Our target is a thioesterase domain-containing protein: MHILPIKVYYEDTDAQGVVYYANYLKFFERARTEYLREIGYEQKDLMEQGAIFVVREVAIEFKKPAYLDQQIEVHTRIIKAGKVSFDFTQEVFTDEGNLLCGGIVKCGCLSLKNFKPKALPSKLYQGMKSLL

We start from this nanobody, numbered sequentially along its chain: EVQLVESGGGVVQPGRSLRLSCAASGFTISDHFMHWVRQAPGKGLEWIGYIVSKWDIDYNPSLKSLVTISRDDSTNTLYLQMNSLRAEDTAIYYCAKVKYHRGSDPIDLDNFYWGKGTLVTVSS

This is the structural model for those sequences.
């Protein structure tokens, strides 16, 4: 599991000072990127190998808003690791431990050349499998 | 005040099923990581699993096929379903709420509010 601390900035909020719901997807993407980096993989290195990660499906439930200047945490856990697909749960908590939103993000690995499914690098696949 | 009260324990024959309940008060159960933990006689604590949302439920790998964690948000109640009970499942079963948000470390005794426990005895 991975935890990404985030401070809510004005740019993240709507006119009422709460995080605009679509911006949670940006927080989730940053968290997935940092999680992969923590287990030894840079997105640019995957691109050099002719691969990209894509989001295929998201389901998210919004329970409570996050506010300007609030300290929040994005939690990311790998729940499925296949050779060409991998899925996460991702949640946002306050620093007091209250759940604000959460869901599932289903991802795939594609070839940059033709955008067809491409196997994950073997070491990354094994790393993801070990974190289930 | 945070309170957790387990119930549903008792004597049960091997191979049977049992559902434990944990009634929570002083907080909204669906906002937090909730854990089940057990302690067999003369043994250390064994983490069973957690729930925080319908998408995020996880179990001790050694128990995963035998247990299901669920909750009813309308009654603020956590459940543990146990199947195919064995003598080694004899233990005091606790529910727990995480005090501080520190990820999903299975057991941090200083970071839990604990229930009183309920005894399950699996007797042949």
């Amino acid at each position: 599991m991975h935890i990404l601390p985030i401070k809510v900035y004005y740019e993240d909020t709507d006119a009422q000072g709460v995080v605009y719901y679509a911006n949670y997807l940006k927080f989730f993407e940053r968290a997935r990127t940092e999680y992969l980096r923590e287990i030894g993989y840079e997105q640019k290195d995957l691109m050099e190998q002719g691969a990209i990660f894509v989001v295929r499906e998201v389901a998210i439930e919004f329970k409570k808003p996050a506010y300007l200047d609030q300290q929040i945490e994005v939690h990311t856990r790998i729940i499925k690791a296949g050779k060409v697909s991998f899925d996460f749960t991702q949640e946002v908590f306050t620093d007091e431990g209250n759940l604000l939103c959460g869901g599932i993000v289903k991802c795939g690995c594609l070839s940059l050349k033709n955008f067809k499914p491409k196997a994950l690098p073997s070491k990354l696949y094994q790393g993801m499998k070990s974190l289930l | 005040e945070v309170q957790l009260v387990e119930s549903g324990g008792g004597v049960v024959q091997p191979g049977r099923s049992l559902r434990l309940s944990c009634a929570a008060s002083g907080f909204t159960i669906s906002d937090h990581f909730m854990h089940w933990v057990r302690q067999a006689p003369g043994k250390g604590l064994e983490w069973i699993g957690y729930i925080v949302s319908k998408w995020d439920i996880d179990y001790n790998p050694s128990l995963k096929s035998l247990v299901t964690i669920s909750r009813d948000d309308s009654t603020n109640t956590l459940y543990l379903q146990m199947n195919s009970l064995r003598a080694e499942d004899t233990a005091i079963y606790y529910c727990a709420k995480v005090k501080y948000h520190r990820g999903s470390d299975p057991i941090d005794l200083d970071n839990f509010y604990w229930g009183k426990g309920t005894l399950v005895t699996v007797s042949s």

Every structure and effect we will see is a model's prediction, and none has been checked at the bench.

We begin with His101Leu in the binder's CDR3, where the histidine rests against the target's His75, Phe93 and Gly97. With this substitution, the binder is predicted to bind far less readily. No reliable pose emerges, so we can only infer that leucine fails to replace the flat, polar ring in this setting. The starting sequence remains our working design.

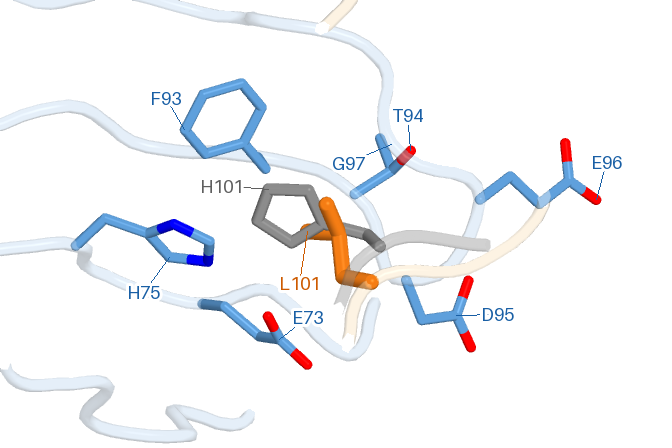
His101Leu near target His75, Phe93 and Gly97, with the old side chain gray, the new one orange and target residues blue. Throughout, dashed lines are the polar contacts of just the one model drawn; a bond that most other predictions lack is treated as absent in the text.

Next is Asp31Leu/Phe33Leu, in CDR1. Asp31 forms salt bridges with target Lys63 and Lys64 and a backbone hydrogen bond with Leu99, while Phe33 touches target Phe93. In our computational screen, the pair weakens binding greatly. The binder cannot be placed with confidence. Losing either the charge or the aromatic ring could be responsible.

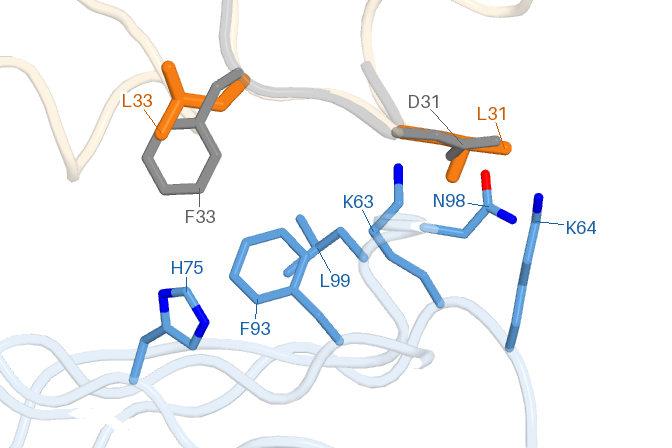
Asp31Leu/Phe33Leu laid onto the earlier pose, near target Lys63, Lys64 and Phe93.

Now take Ser30Gly/His101Tyr. Ser30, in CDR1, hydrogen-bonds to target Lys63, and His101 sits against the His75 patch we just met. Adding these substitutions should make binding much weaker. Again the pose is uncertain. Glycine gives up a hydroxyl and tyrosine needs more room than histidine, but we cannot separate their effects.

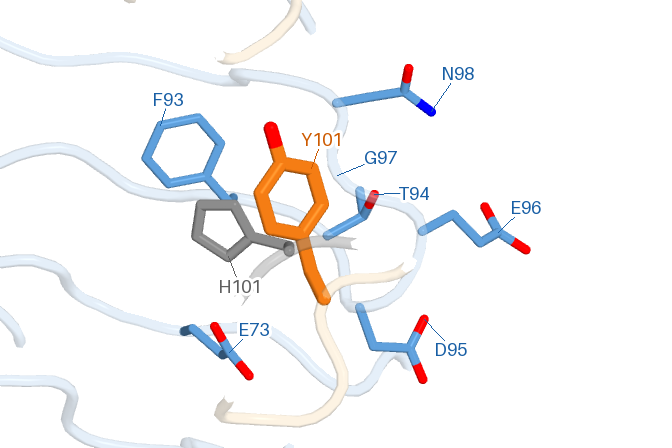
His101Tyr beside target Glu73, Phe93 and Gly97.

Trp55Ile takes us to CDR2, where the tryptophan lies across the target's strand residues Ala59, Glu61, Gly102, Gly103 and Ile104. The binder bearing isoleucine is expected to stick far worse than the working design. The model finds no convincing placement. Glycines leave the target's backbone exposed, and a broad ring probably covers it better than a short, branched chain can.

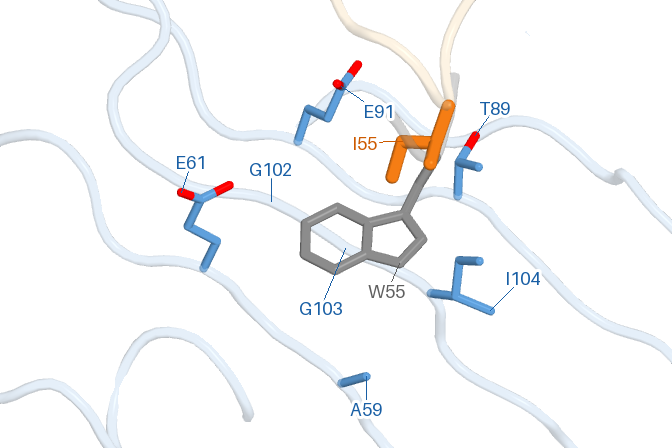
Trp55Ile over target Ala59, Glu61, Gly102, Gly103 and Ile104.

The next step is Ser53Thr, at a CDR2 serine that only grazes target Glu91. Introducing it greatly increases the predicted affinity, and this becomes the working design. Thr53 rests on target Leu99, and the neighboring binder Lys54 gains a salt bridge with target Glu61. Threonine keeps the hydroxyl and adds a methyl group, which may both meet the leucine and steady the loop.

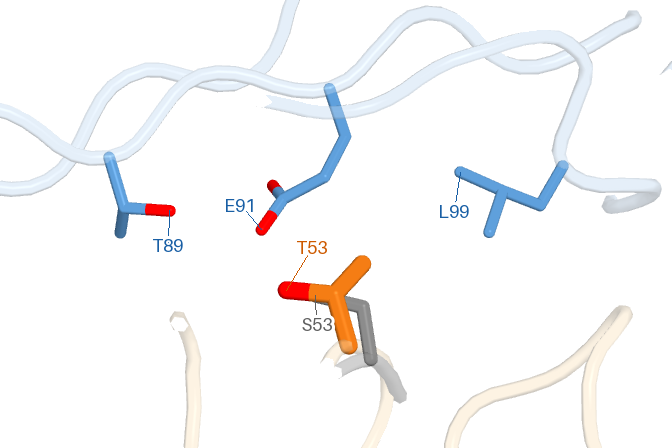
Ser53Thr among target Thr89, Glu91 and Leu99.

On that background comes Asp56Leu/Pro106Asn. Asp56, in CDR2, forms a salt bridge with target Arg77 and touches Thr89 and the like-charged Glu91. Pro106, in CDR3, touches target Met1. So altered, the binder is predicted to bind less readily. Leu56 still meets Arg77, without the charge pairing, and Asn106 has no lasting contact. The binder's Phe33 reaches Arg77, but its Tyr50 and Asp58 lose contacts there, and its His32 stops packing against target Asn98. The lost salt bridge or the lost proline contact could each contribute.

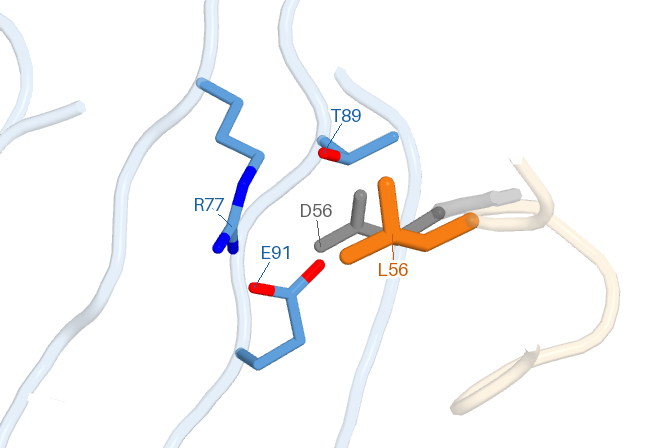
Asp56Leu beside target Arg77, Thr89 and Glu91.

Val52Tyr/Asp56Tyr replaces that same aspartate along with a CDR2 valine that touches target Phe93. Our screen predicts much weaker binding. It offers no trustworthy pose. These large rings may crowd the interface, and tyrosine cannot supply the charge that paired with target Arg77.

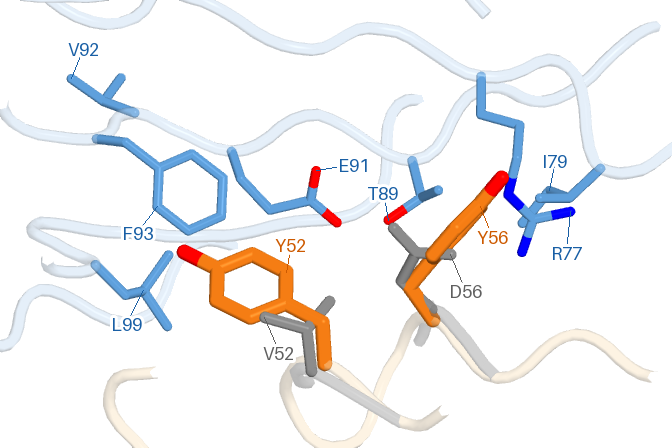
Val52Tyr/Asp56Tyr laid onto the earlier pose, near target Arg77, Glu91 and Phe93.

Consider Asp58Asn. This CDR2 aspartate also lies against target Arg77 and forms a salt bridge with it. The substitution should leave binding about the same, and we keep the working design. Asn58 retains the packing without the salt bridge, which suggests that charge matters little at this position.

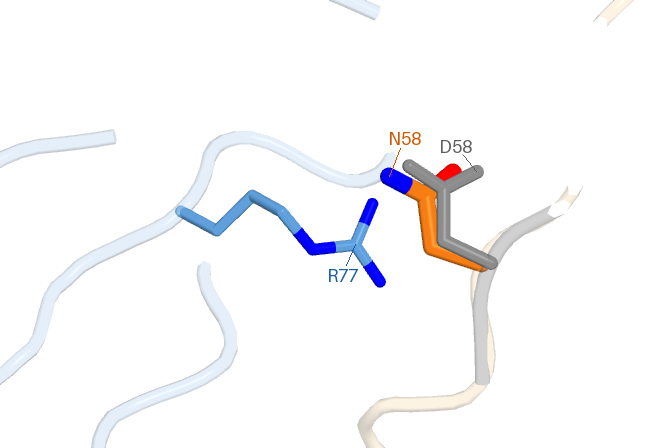
Asp58Asn next to target Arg77.

We return to His101Leu, now with Thr53 present. Here the histidine hydrogen-bonds to target His75, besides touching it, Phe93 and Gly97. The leucine variant is expected to stick worse than the working design. Leu101 keeps those neighbors but cannot make the side-chain hydrogen bond, a plausible cost when nothing compensates for it.

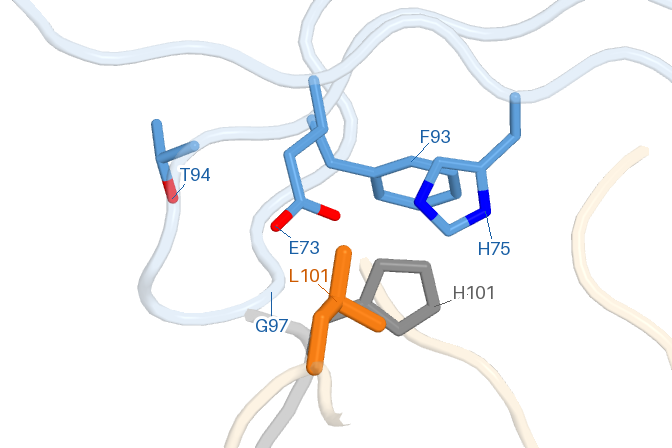
His101Leu with target His75, Phe93 and Gly97.

One residue along, Arg102Asn replaces a CDR3 arginine that just brushes target Glu73 and Asp95. Introducing it decreases the computed affinity. Asn102 makes only a glancing contact with target Ile3. Such faint contacts explain little, though the arginine may offer longer-range attraction to those acidic residues.

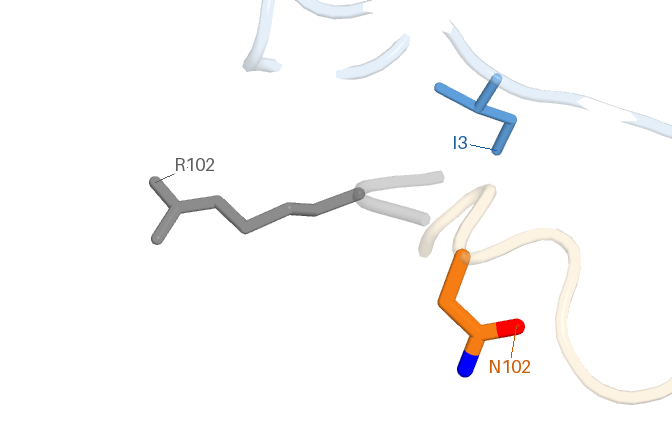
Arg102Asn near target Ile3, with the old binder laid onto the new pose.

Back in CDR2 we have Tyr50Trp, where the tyrosine hydrogen-bonds to target Arg77. Carrying tryptophan, the binder is predicted to engage the target less readily. Trp50 lies against target Met1 and Arg77, but the hydrogen bond is gone. Extra ring surface apparently does not make up for a well-placed hydroxyl.

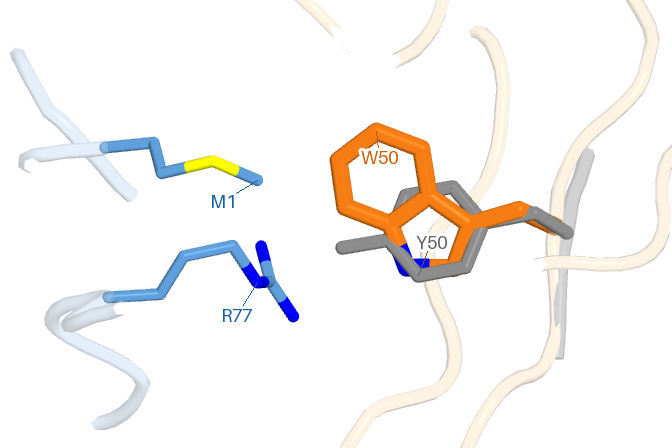
Tyr50Trp beside target Met1 and Arg77.

Now Trp55Phe. In the working design, the tryptophan covers target Ala59 through Glu61 and Gly102 through Ile104. In the screen, this substitution is predicted to weaken binding sharply. Phe55 holds the rest of that patch but loses Ile60 and Glu61. Taken with the isoleucine result, this suggests that the site needs the full reach of tryptophan.

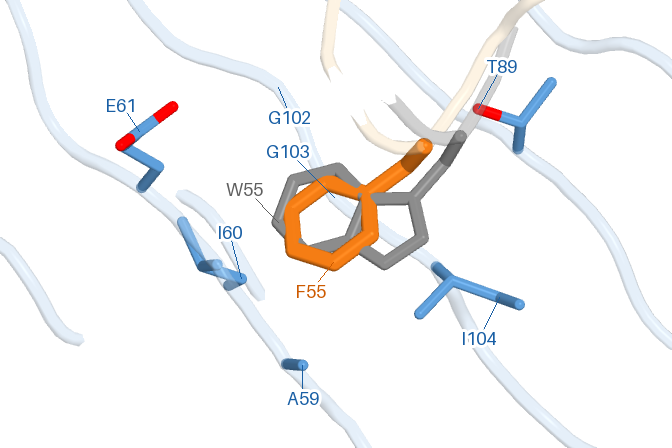
Trp55Phe with target Ala59 through Glu61 and Gly102 through Ile104.

The next step is Asp58Trp/His101Leu. Recall that Asp58 pairs with target Arg77, while His101 hydrogen-bonds to target His75 and touches Phe93 and Gly97. Adding both should make binding much tighter, and both enter the working design. Trp58 lies against Arg77, as aromatic rings often do with arginine. Leu101 keeps the histidine's neighbors, adds target Glu73 and makes a backbone hydrogen bond with target Asp95. The binder's Phe33, Tyr100 and Arg102 gain contacts with target His75, Glu96 and Glu73, respectively, although Tyr50 loses its hydrogen bond and Trp55 leaves target Ala59.

Leucine alone was unfavorable on this same background, so Trp58 makes the difference when Leu101 is present, perhaps by shifting how the binder sits. We have no variant with Trp58 alone to tell us whether the leucine helps.

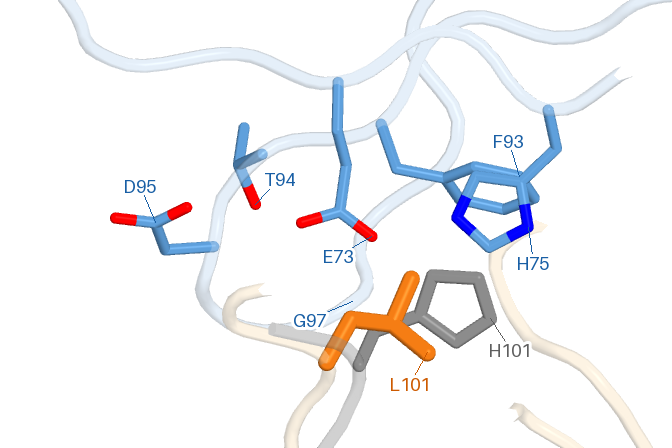
His101Leu among target Glu73, His75, Phe93, Asp95 and Gly97.

From there we take Tyr50Leu, with the tyrosine now only skimming target Met1 and Arg77. The binder bearing it is expected to stick far worse than the working design. No dependable pose remains. Those light contacts do not explain so large a loss, but the ring may support neighboring binder residues.

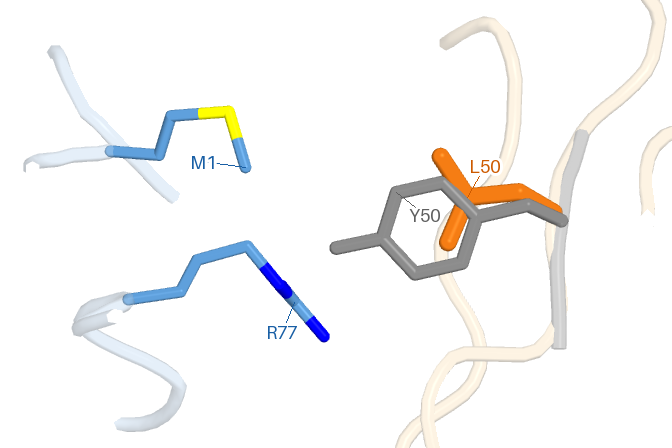
Tyr50Leu laid onto the earlier pose, near target Met1 and Arg77.

Val52Leu lengthens the CDR2 side chain that meets target Phe93. Introducing it greatly decreases the predicted affinity. Leu52 reaches target Glu91 and Leu99 as well as Phe93, and the binder's Tyr50 and Trp55 regain contacts. But binder Thr53 loses target Leu99, binder Phe33 loses target His75, and binder Ile57 loses its backbone hydrogen bond to target Arg77. A larger residue here seems to gain contacts at its neighbors' expense.

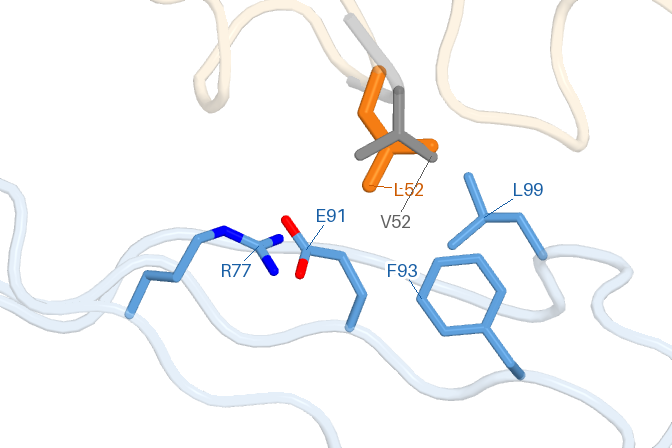
Val52Leu near target Glu91, Phe93 and Leu99.

Phe33Tyr adds a hydroxyl to the CDR1 ring resting on target His75 and Phe93. With it, the binder is predicted to bind more readily, and we carry it forward. Tyr33 keeps that packing and hydrogen-bonds to His75. The binder's Tyr50 recovers its hydrogen bond to target Arg77, and its Trp55 returns to target Ala59. The likely benefit is a polar contact added with little extra bulk.

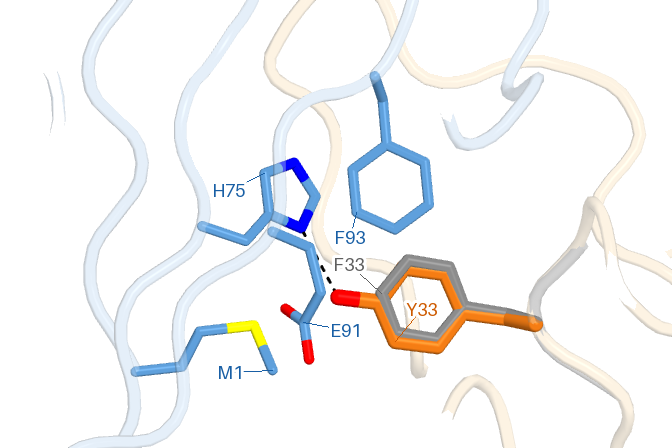
Phe33Tyr beside target His75 and Phe93.

Tyr33Trp then replaces that tyrosine, with its hold on target His75 and Phe93. Our screen predicts that this greatly weakens binding, so tyrosine stays. Trp33 keeps the packing and reaches target Met1, but loses the hydrogen bond. The binder's Val52 and Trp58 gain contacts, while its Ser30, Tyr50 and Thr53 lose contacts with target Lys63, Met1 and Leu99, respectively. The larger ring probably nudges the binder out of position.

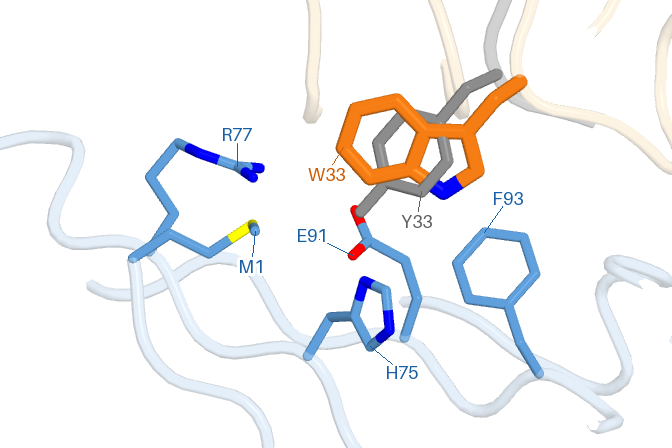
Tyr33Trp near target Met1, His75 and Phe93.

The best design overall carries Phe33Tyr/Ser53Thr/Asp58Trp/His101Leu, has a confidently modelled interface, and is predicted to bind far better than the start: EVQLVESGGGVVQPGRSLRLSCAASGFTISDHYMHWVRQAPGKGLEWIGYIVTKWDIWYNPSLKSLVTISRDDSTNTLYLQMNSLRAEDTAIYYCAKVKYLRGSDPIDLDNFYWGKGTLVTVSS

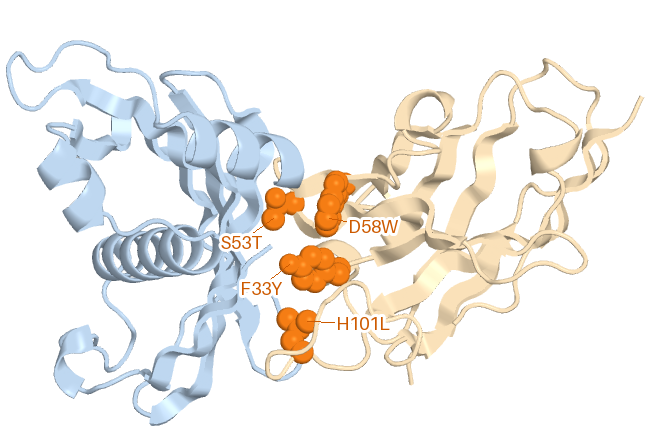
The final complex, with the target pale blue, the binder pale orange and the side chains of Phe33Tyr/Ser53Thr/Asp58Trp/His101Leu as orange spheres.

So what does this target want? In CDR2, the predictions favor tryptophan at 55 over the target's glycine-bearing strand, a compact valine at 52 against Phe93, and threonine at 53 against Leu99, with binder Lys54 pairing with target Glu61. Around target Arg77, they favor the binder's Tyr50, Asp56 and Trp58, although Asp56 was only changed alongside other residues.

In CDR1, they favor tyrosine at 33 to hydrogen-bond with target His75, while the binder's polar Ser30, Asp31 and His32 hold the target loops bearing Lys63, Lys64 and Asn98. In CDR3, they favor keeping Arg102, and support leucine at 101 only in the company of Trp58. They argue against shrinking binder position 55, enlarging 52, putting tryptophan at 33, or trading Tyr50 for leucine or tryptophan. A side chain that touches more of the target can still lower predicted affinity, so judge each substitution by what happens to its neighbors too.